Mutating a nanobody against a membrane-anchored ubiquitin-fold protein

The target is a membrane-anchored ubiquitin-fold protein from vascular plants.

Target sequence: MAAAGQELLELKFRLSDGSDIGPYKYAPATTIATLKESIIAQWPQEKENGPKSVNDMKLINAGKVLENNKTLSESRVPVGELPGGVITMHVVVRPPSTDKGGEKHPSDSSKHNKCSCSIL

Starting nanobody, numbered sequentially along the chain: QVQLVESGGGSVQAGGSLRLSCAASGYTSSLKIMGWFRQAPGKEREGVAALLTSAGLTYYADSVKGRFTVSLDNAKNTVYLQMNSLKPEDTALYYCAATSKVGRFYRWPESDLYWGQGTQVTVSA

Predicted structure:
């Protein structure tokens, strides 16, 4: 029954410098918040200023900003329509250490604390 | 708040297999990354494998790719490390680790980081 319509979406995440994270496969029931967590976990080693939380980034698909609490299905990301199709989403990360910007999208979470990013 | 208990270490001949287990208890619903580190005598502790609990994504150090598999049993809050084709250079004290913060697989957060006591793996030639 795996072929009947519970097929995975293959997603690739394009960063602002044109590099990609992925592709990886996700179930349609995966939330946008979970996608953002996976992007944080996979953030390239050579880049210093990655997002620290799901609130530090926007995901954009087909010109629309995706909402954290919705699933891929609820966000109307196409499923299984083209064999081998990879869906590219764009990642916009709030600038690091600039939580004084007053921007409504990223600034709410950045007013708390700066925190150390990951260790090896 | 979170306790990690490893088991499954031991001695094995090169080419053999071992499976490590790490049972988590306490506030386990908050854990975002679980995985394994190791430290050989005279060397720095290094990451071996990790898993993002929400998406099931995995990460492996280059030295173990294709030989080791990390997996999670959500019902038991237990992470496993299946180690195949073991080599003498895999000899080390293996630590389970977990964190409640999302961070990069190869650069875990320094806060909210929990460690087990370690289990010894010895691979003889």
């Amino acid at each position: 029954m795996a072929a009947a319509g519970q097929e995975l979406l293959e997603l690739k995440f394009r960063l602002s410098d044109g590099s990609d994270i992925g592709p990886y496969k996700y179930a349609p029931a995966t939330t946008i918040a979970t996608l953002k967590e996976s992007i944080i976990a996979q953030w390239p080693q050579e880049k210093e200023n990655g997002p620290k939380s799901v609130n530090d980034m926007k995901l954009i698909n087909a010109g629309k900003v995706l909402e954290n609490n919705k699933t891929l299905s609820e966000s109307r990301v196409p499923v299984g329509e083209l064999p081998g199709g990879v869906i590219t989403m764009h990642v916009v990360v709030r600038p690091p250490s600039t939580d004084k910007g007053g921007e409504k999208h990223p600034s709410d979470s950045s007013k708390h604390n700066k925190c150390s990013c990951s260790i090896l | 708040q979170v306790q990690l208990v490893e088991s499954g270490g031991g001695s094995v001949q090169a080419g053999g297999s071992l499976r490590l287990s790490c049972a988590a208890s306490g506030y386990t619903s908050s854990l975002k990354i679980m995985g394994w580190f190791r430290q050989a005598p005279g060397k720095e502790r290094e990451g071996v494998a990790a898993l993002l609990t929400s998406a099931g994504l995995t990460y492996y150090a280059d030295s173990v790719k294709g030989r080791f598999t990390v997996s999670l049993d959500n019902a038991k809050n237990t992470v496993y490390l299946q180690m195949n084709s073991l080599k003498p250079e895999d000899t080390a004290l293996y630590y389970c680790a977990a964190t409640s913060k999302v961070g990069r697989f190869y650069r875990w957060p320094e806060s909210d980081l929990y460690w087990g006591q370690g289990t010894q793996v010895t691979v003889s030639a």

All structures and binding outcomes here are computed, not measured.

1. Say we engineer F105W into the binder's CDR3. Is the prediction a gain, a loss or no real change in binding? No real change, so the starting design remains the parent sequence. Both residues form a backbone-to-backbone hydrogen bond with target A41, but tryptophan loses phenylalanine's packing against target A41 and Q42. As the binder shifts, its R104 loses a hydrogen bond to target P44, while its Y59 meets A41 and Q42, perhaps compensating.

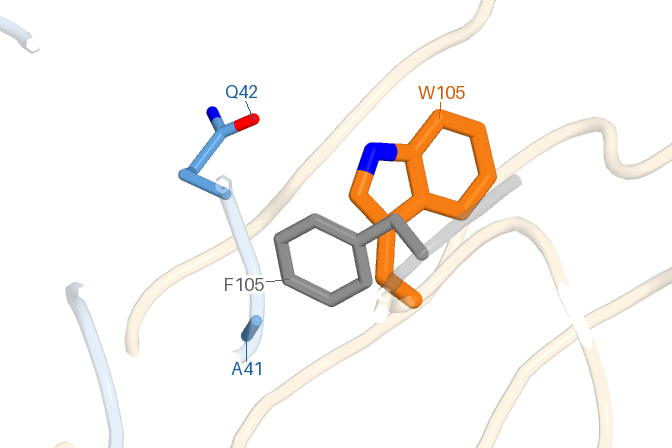
F105W beside target A41 and Q42, with the old side chain gray, the new one orange and target residues blue. Only one of the repeated predictions is pictured each time, with dashes for its possible hydrogen bonds; a bond that most other predictions lack is treated as absent in the text.

2. Is the Y106T design predicted to bind more tightly than the parent sequence? Yes, more tightly, and the mutation is carried forward. Tyrosine and threonine at this CDR3 position both rest against Q45 in a target loop. The smaller residue may let the binder settle more favorably, though the shared contact does not explain the gain.

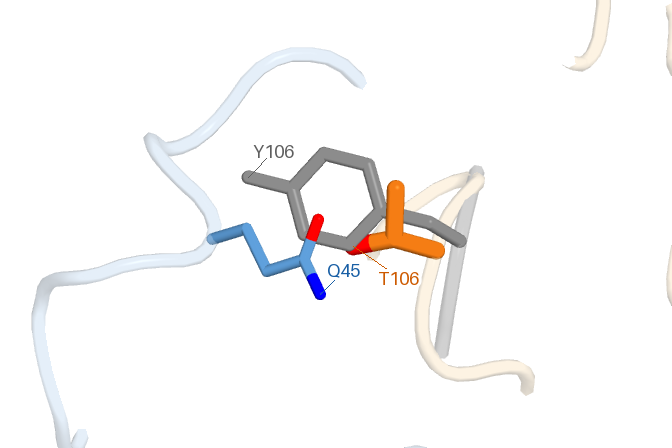
Y106T beside target Q45, with the old binder laid onto the new pose.

3. How does L57Y, in CDR2, compare with the parent sequence in predicted affinity? It falls short, and leucine stays. Leucine lies against S38 and Q42 on the target helix. Tyrosine keeps S38 but leaves Q42, reaching Y24, Y26 and the K25 backbone on a target strand. The binder shifts and adds contacts elsewhere, yet these apparently do not repay the cost of accommodating the ring.

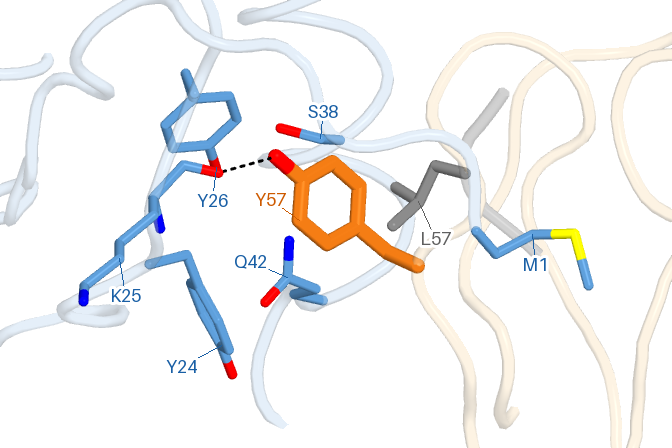
L57Y among target Y24, K25, Y26, S38 and Q42.

4. What consequence does A55K have for predicted binding? It becomes much weaker, and the mutation is dropped. This CDR2 alanine only grazes T34 on the target helix. A long, charged side chain may not fit there, but the lysine design cannot be placed reliably, so its contacts are unknown.

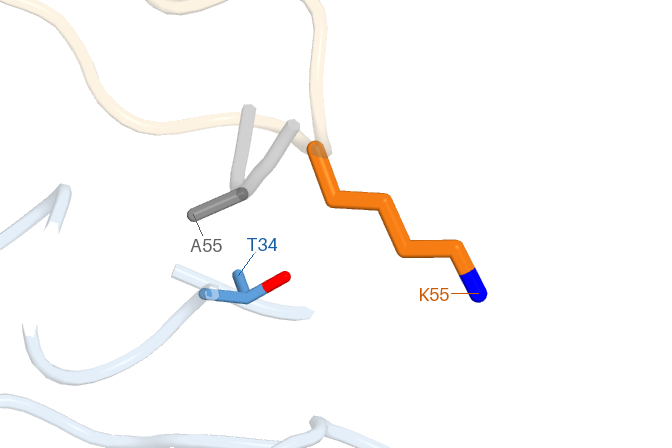
A55K near target T34, with the variant laid onto the earlier design's pose.

5. Is modelled binding gained or reduced with S54Y? Greatly reduced, so serine stays in CDR2. Serine hydrogen-bonds to target E37. Tyrosine does too, and also presses against target T34 and E37, while binder L52 loses E37 and picks up target A41. The bulky ring seems to preserve the bond at the expense of neighboring packing.

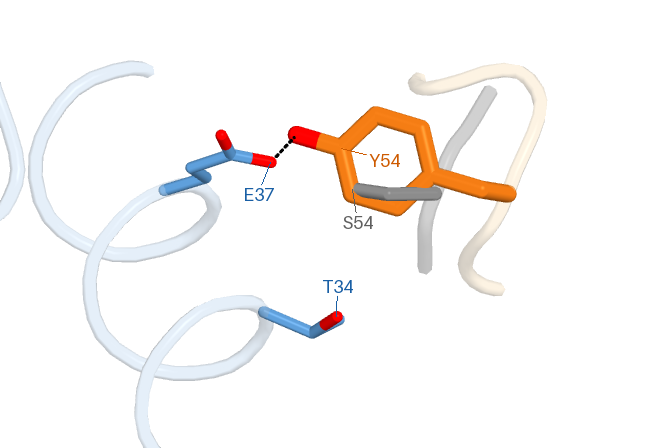
S54Y beside target T34 and E37.

6. How does L57M alter the predicted interaction? It is diminished, and leucine is retained. Methionine touches the same target residues, S38 and Q42, but the binder moves. Its L52 trades target E37 and S38 for A41, and its R104 leaves target W43. These losses may outweigh a new hydrogen bond from binder Y59 to target Q42.

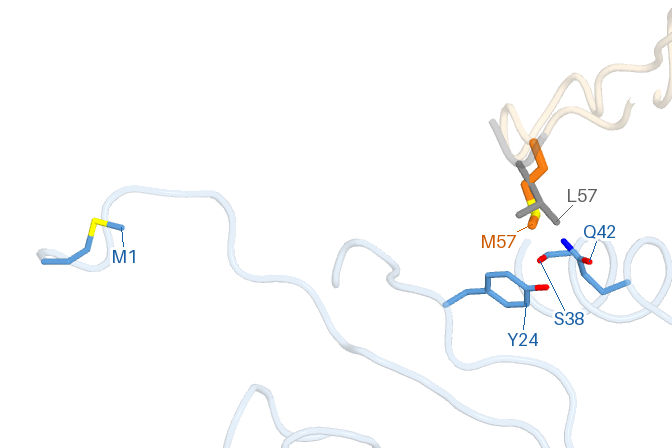
L57M near target Y24, S38 and Q42.

7. Suppose we put E110L into CDR3. Should we expect a gain, a loss or no real change in binding? The prediction is a loss, so glutamate stays. Neither residue makes a consistent contact with the target, leaving the result unexplained. An effect on the loop's own shape or charge is possible.

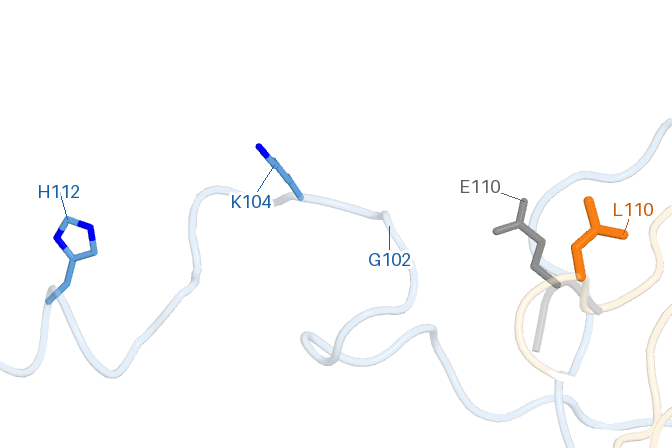
E110L with target G102, K104 and H112.

8. Does the R104T design bind more tightly than the parent sequence in the model? No, less tightly, and it is set aside. The CDR3 arginine lies against target W43 and hydrogen-bonds to the backbone of target P44 and K47. Threonine, in a shifted pose, merely brushes target I40, A41 and W43. It is probably too short to reach the loop's carbonyl groups.

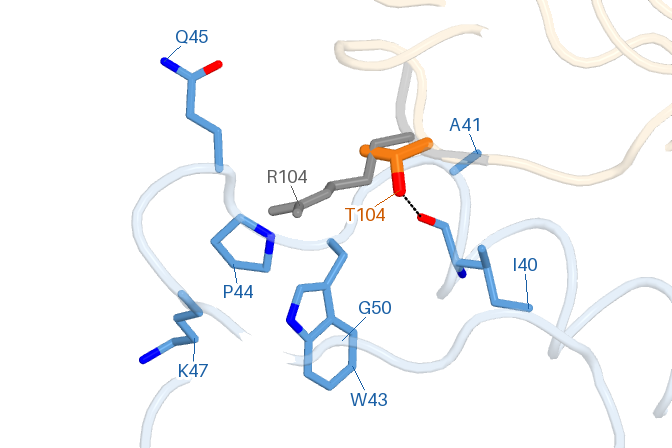
R104T among target I40, A41, W43, P44 and K47.

9. Where does A55W stand against the parent sequence in predicted affinity? It falls far short and is discarded. Alanine's light touch on target T34 gives way to a complex with no dependable arrangement. Since lysine and tryptophan differ in chemistry but are both large, limited room is the likely cause.

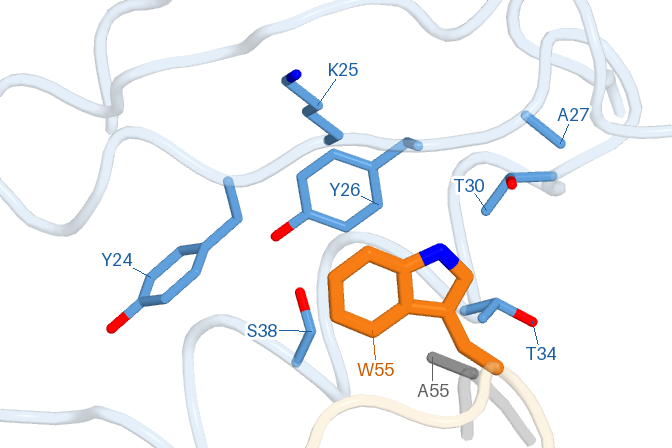
A55W with target Y24, Y26, T30, T34 and S38.

10. What does F105V do to computed binding? It becomes much weaker, so phenylalanine remains. Valine keeps the backbone hydrogen bond and packing with target A41 but loses target Q42, which binder Y59 touches in the shifted pose. Tryptophan also loses Q42 and is tolerated, so that contact alone cannot be the explanation. A large aromatic side chain may help support this part of CDR3.

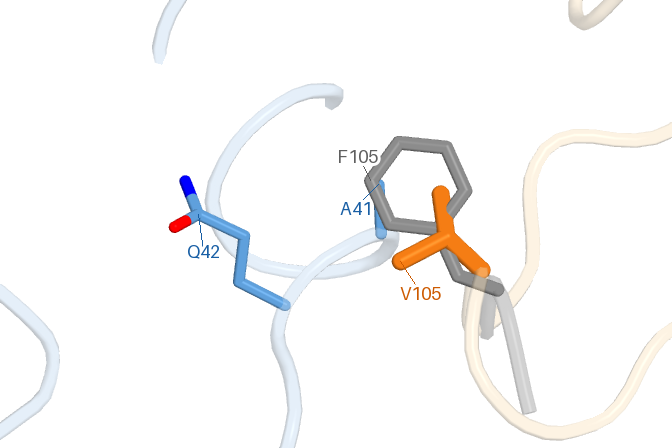
F105V beside target A41 and Q42.

11. With G103S, is predicted binding gained or reduced? Gained, and the mutation joins Y106T in the parent sequence. Glycine and serine both only skim target I40 and A41, so direct contacts do not account for it. The pose changes, and the less flexible serine may steady CDR3 next to binder R104.

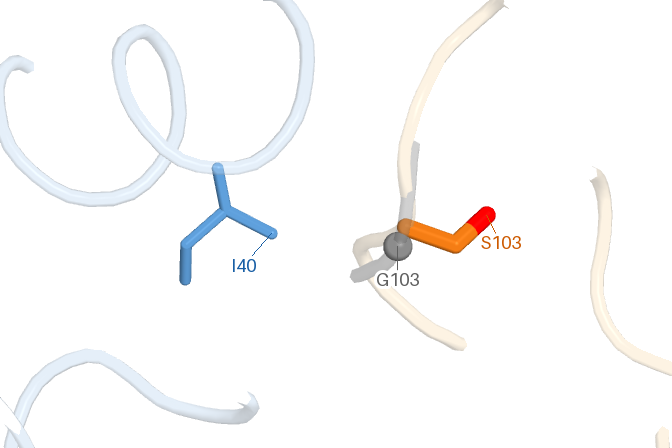
G103S near target I40.

12. How does L57Y alter the modelled interaction now that the binder carries S103? It is greatly diminished, and leucine again stays. Here leucine touches target Y24, S38 and Q42. Tyrosine keeps S38, meets target Y26 and hydrogen-bonds to the target K25 backbone, but gives up Y24 and Q42 as the binder shifts. The ring appears poorly suited to this spot between strand and helix.

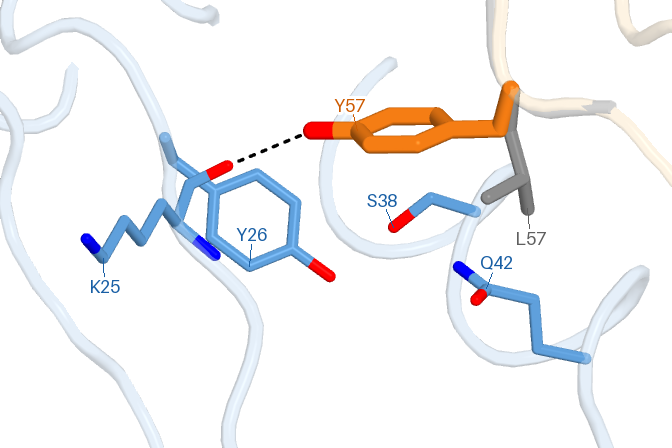
L57Y with target K25, Y26, S38 and Q42, the old binder laid onto the new pose.

13. How does the expected affinity of R104F compare with that of the parent sequence? It falls far short, so arginine is kept. Phenylalanine retains target W43 and adds packing against target I40 and G50, but cannot replace arginine's hydrogen bonds to the target backbone at P44, Q45 and K47. Together with the threonine result, this suggests that the position needs both reach and hydrogen-bond donors.

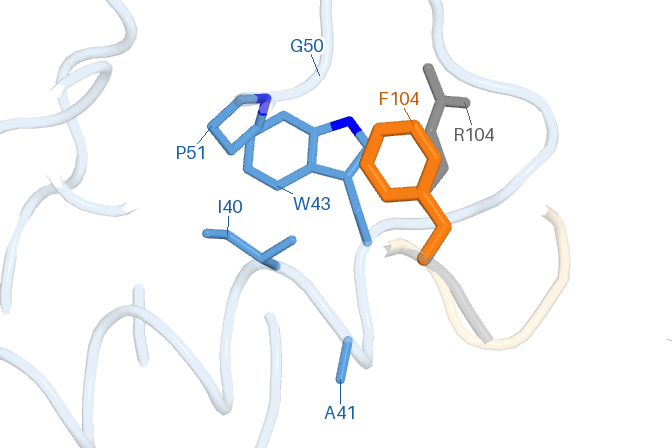
R104F with target I40, W43 and G50, the old binder laid onto the new pose.

14. Say we introduce L52F into CDR2. Is that a predicted gain, a loss or no real change? A large loss, and the mutation is left out. Both side chains sit against target E37 and S38, but with phenylalanine, binder S54 loses its hydrogen bond to E37. The ring may crowd that polar pair, a cost that extra packing by binder L57 and F105 does not seem to offset.

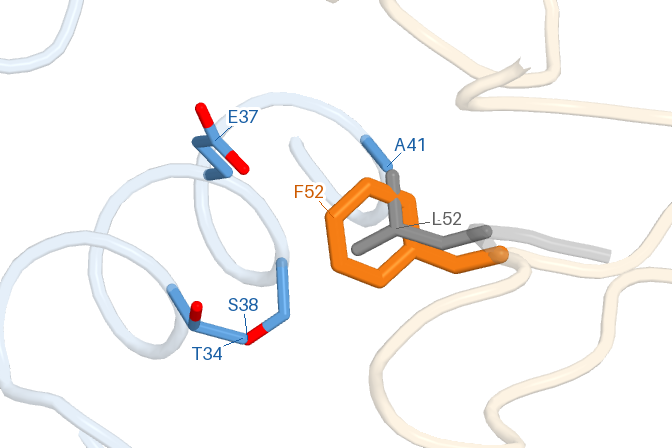
L52F beside target T34, E37, S38 and A41.

15. Is a design with both T53I and L57V expected to bind more tightly than the parent sequence? Yes, more tightly, and both mutations are carried forward. Binder position 53 has no persistent target contact before or after. At 57, valine keeps leucine's contacts with target Y24, S38 and Q42 and adds Y26. A compact branched side chain may fit well here, but neither mutation is tested alone, so the credit cannot be assigned.

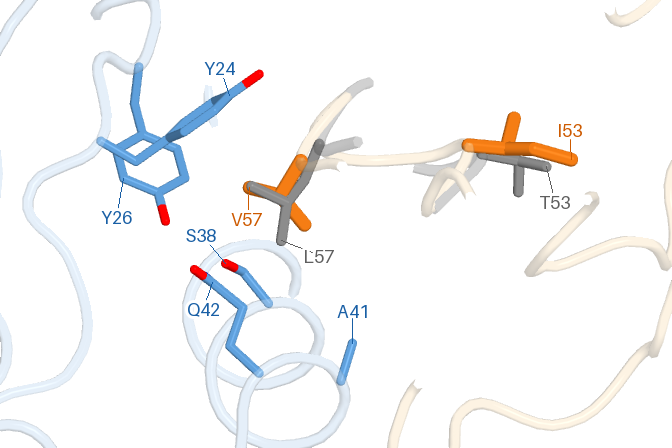
T53I and L57V with target Y24, Y26, S38 and Q42.

16. What consequence do S54D and V57L together have for predicted binding? It becomes weaker, and neither is kept. Aspartate replaces serine's hydrogen bond to target E37 with a negative charge close to that glutamate. Leucine retains target Y24, S38 and Q42 but loses valine's contact with Y26. Repulsion, poorer packing or both could be responsible.

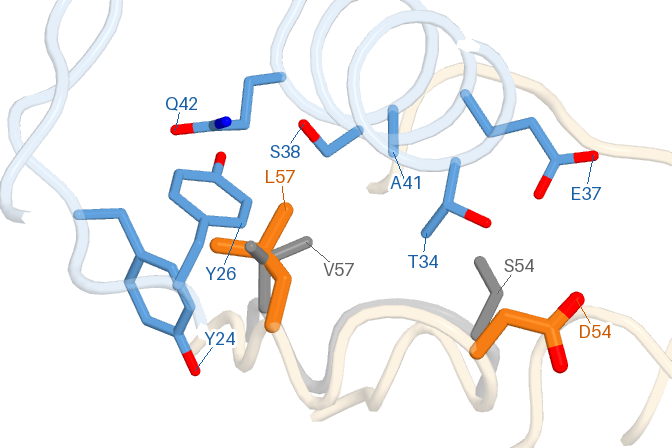
S54D and V57L with target Y24, Y26, E37, S38 and Q42.

The best design overall carries T53I, L57V, G103S and Y106T. It is predicted to bind far better than the starting nanobody, and its interface is modelled with confidence.

Final sequence: QVQLVESGGGSVQAGGSLRLSCAASGYTSSLKIMGWFRQAPGKEREGVAALLISAGVTYYADSVKGRFTVSLDNAKNTVYLQMNSLKPEDTALYYCAATSKVSRFTRWPESDLYWGQGTQVTVSA

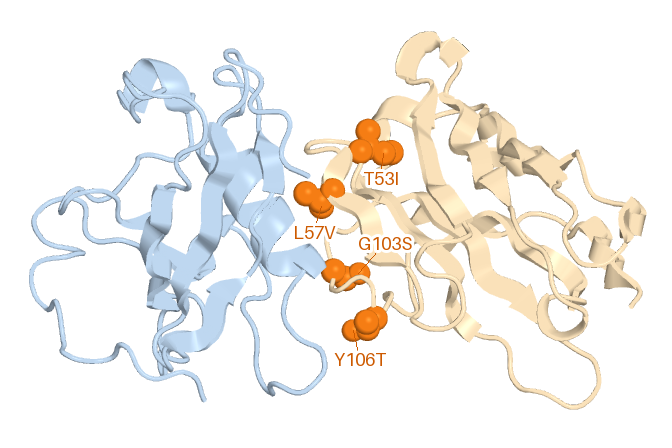
The final complex, with the target pale blue, the binder pale orange and side chains that differ from the start as orange spheres.

The predictions favor a compact CDR2 against the target's helix and neighboring strand. Binder L52 covers target E37 and S38, and the small, neutral S54 hydrogen-bonds to E37. Binder position 55 stays small, the G56 backbone bonds to target Y24, and a branched aliphatic residue at 57 spans strand and helix, best as valine paired with I53.

In CDR3, they favor arginine at 104 to lie against target W43 and bond to the loop backbone, and an aromatic residue at 105, whose backbone pairs with target A41. Serine is preferred at 103, threonine at 106 and glutamate over leucine at 110, while the unvaried binder V102 rests on target E37 and I40.

They disfavor added bulk at binder positions 52, 54 and 55, tyrosine or methionine at 57, a short or nonpolar residue at 104, valine at 105, and probably a negative charge facing target E37.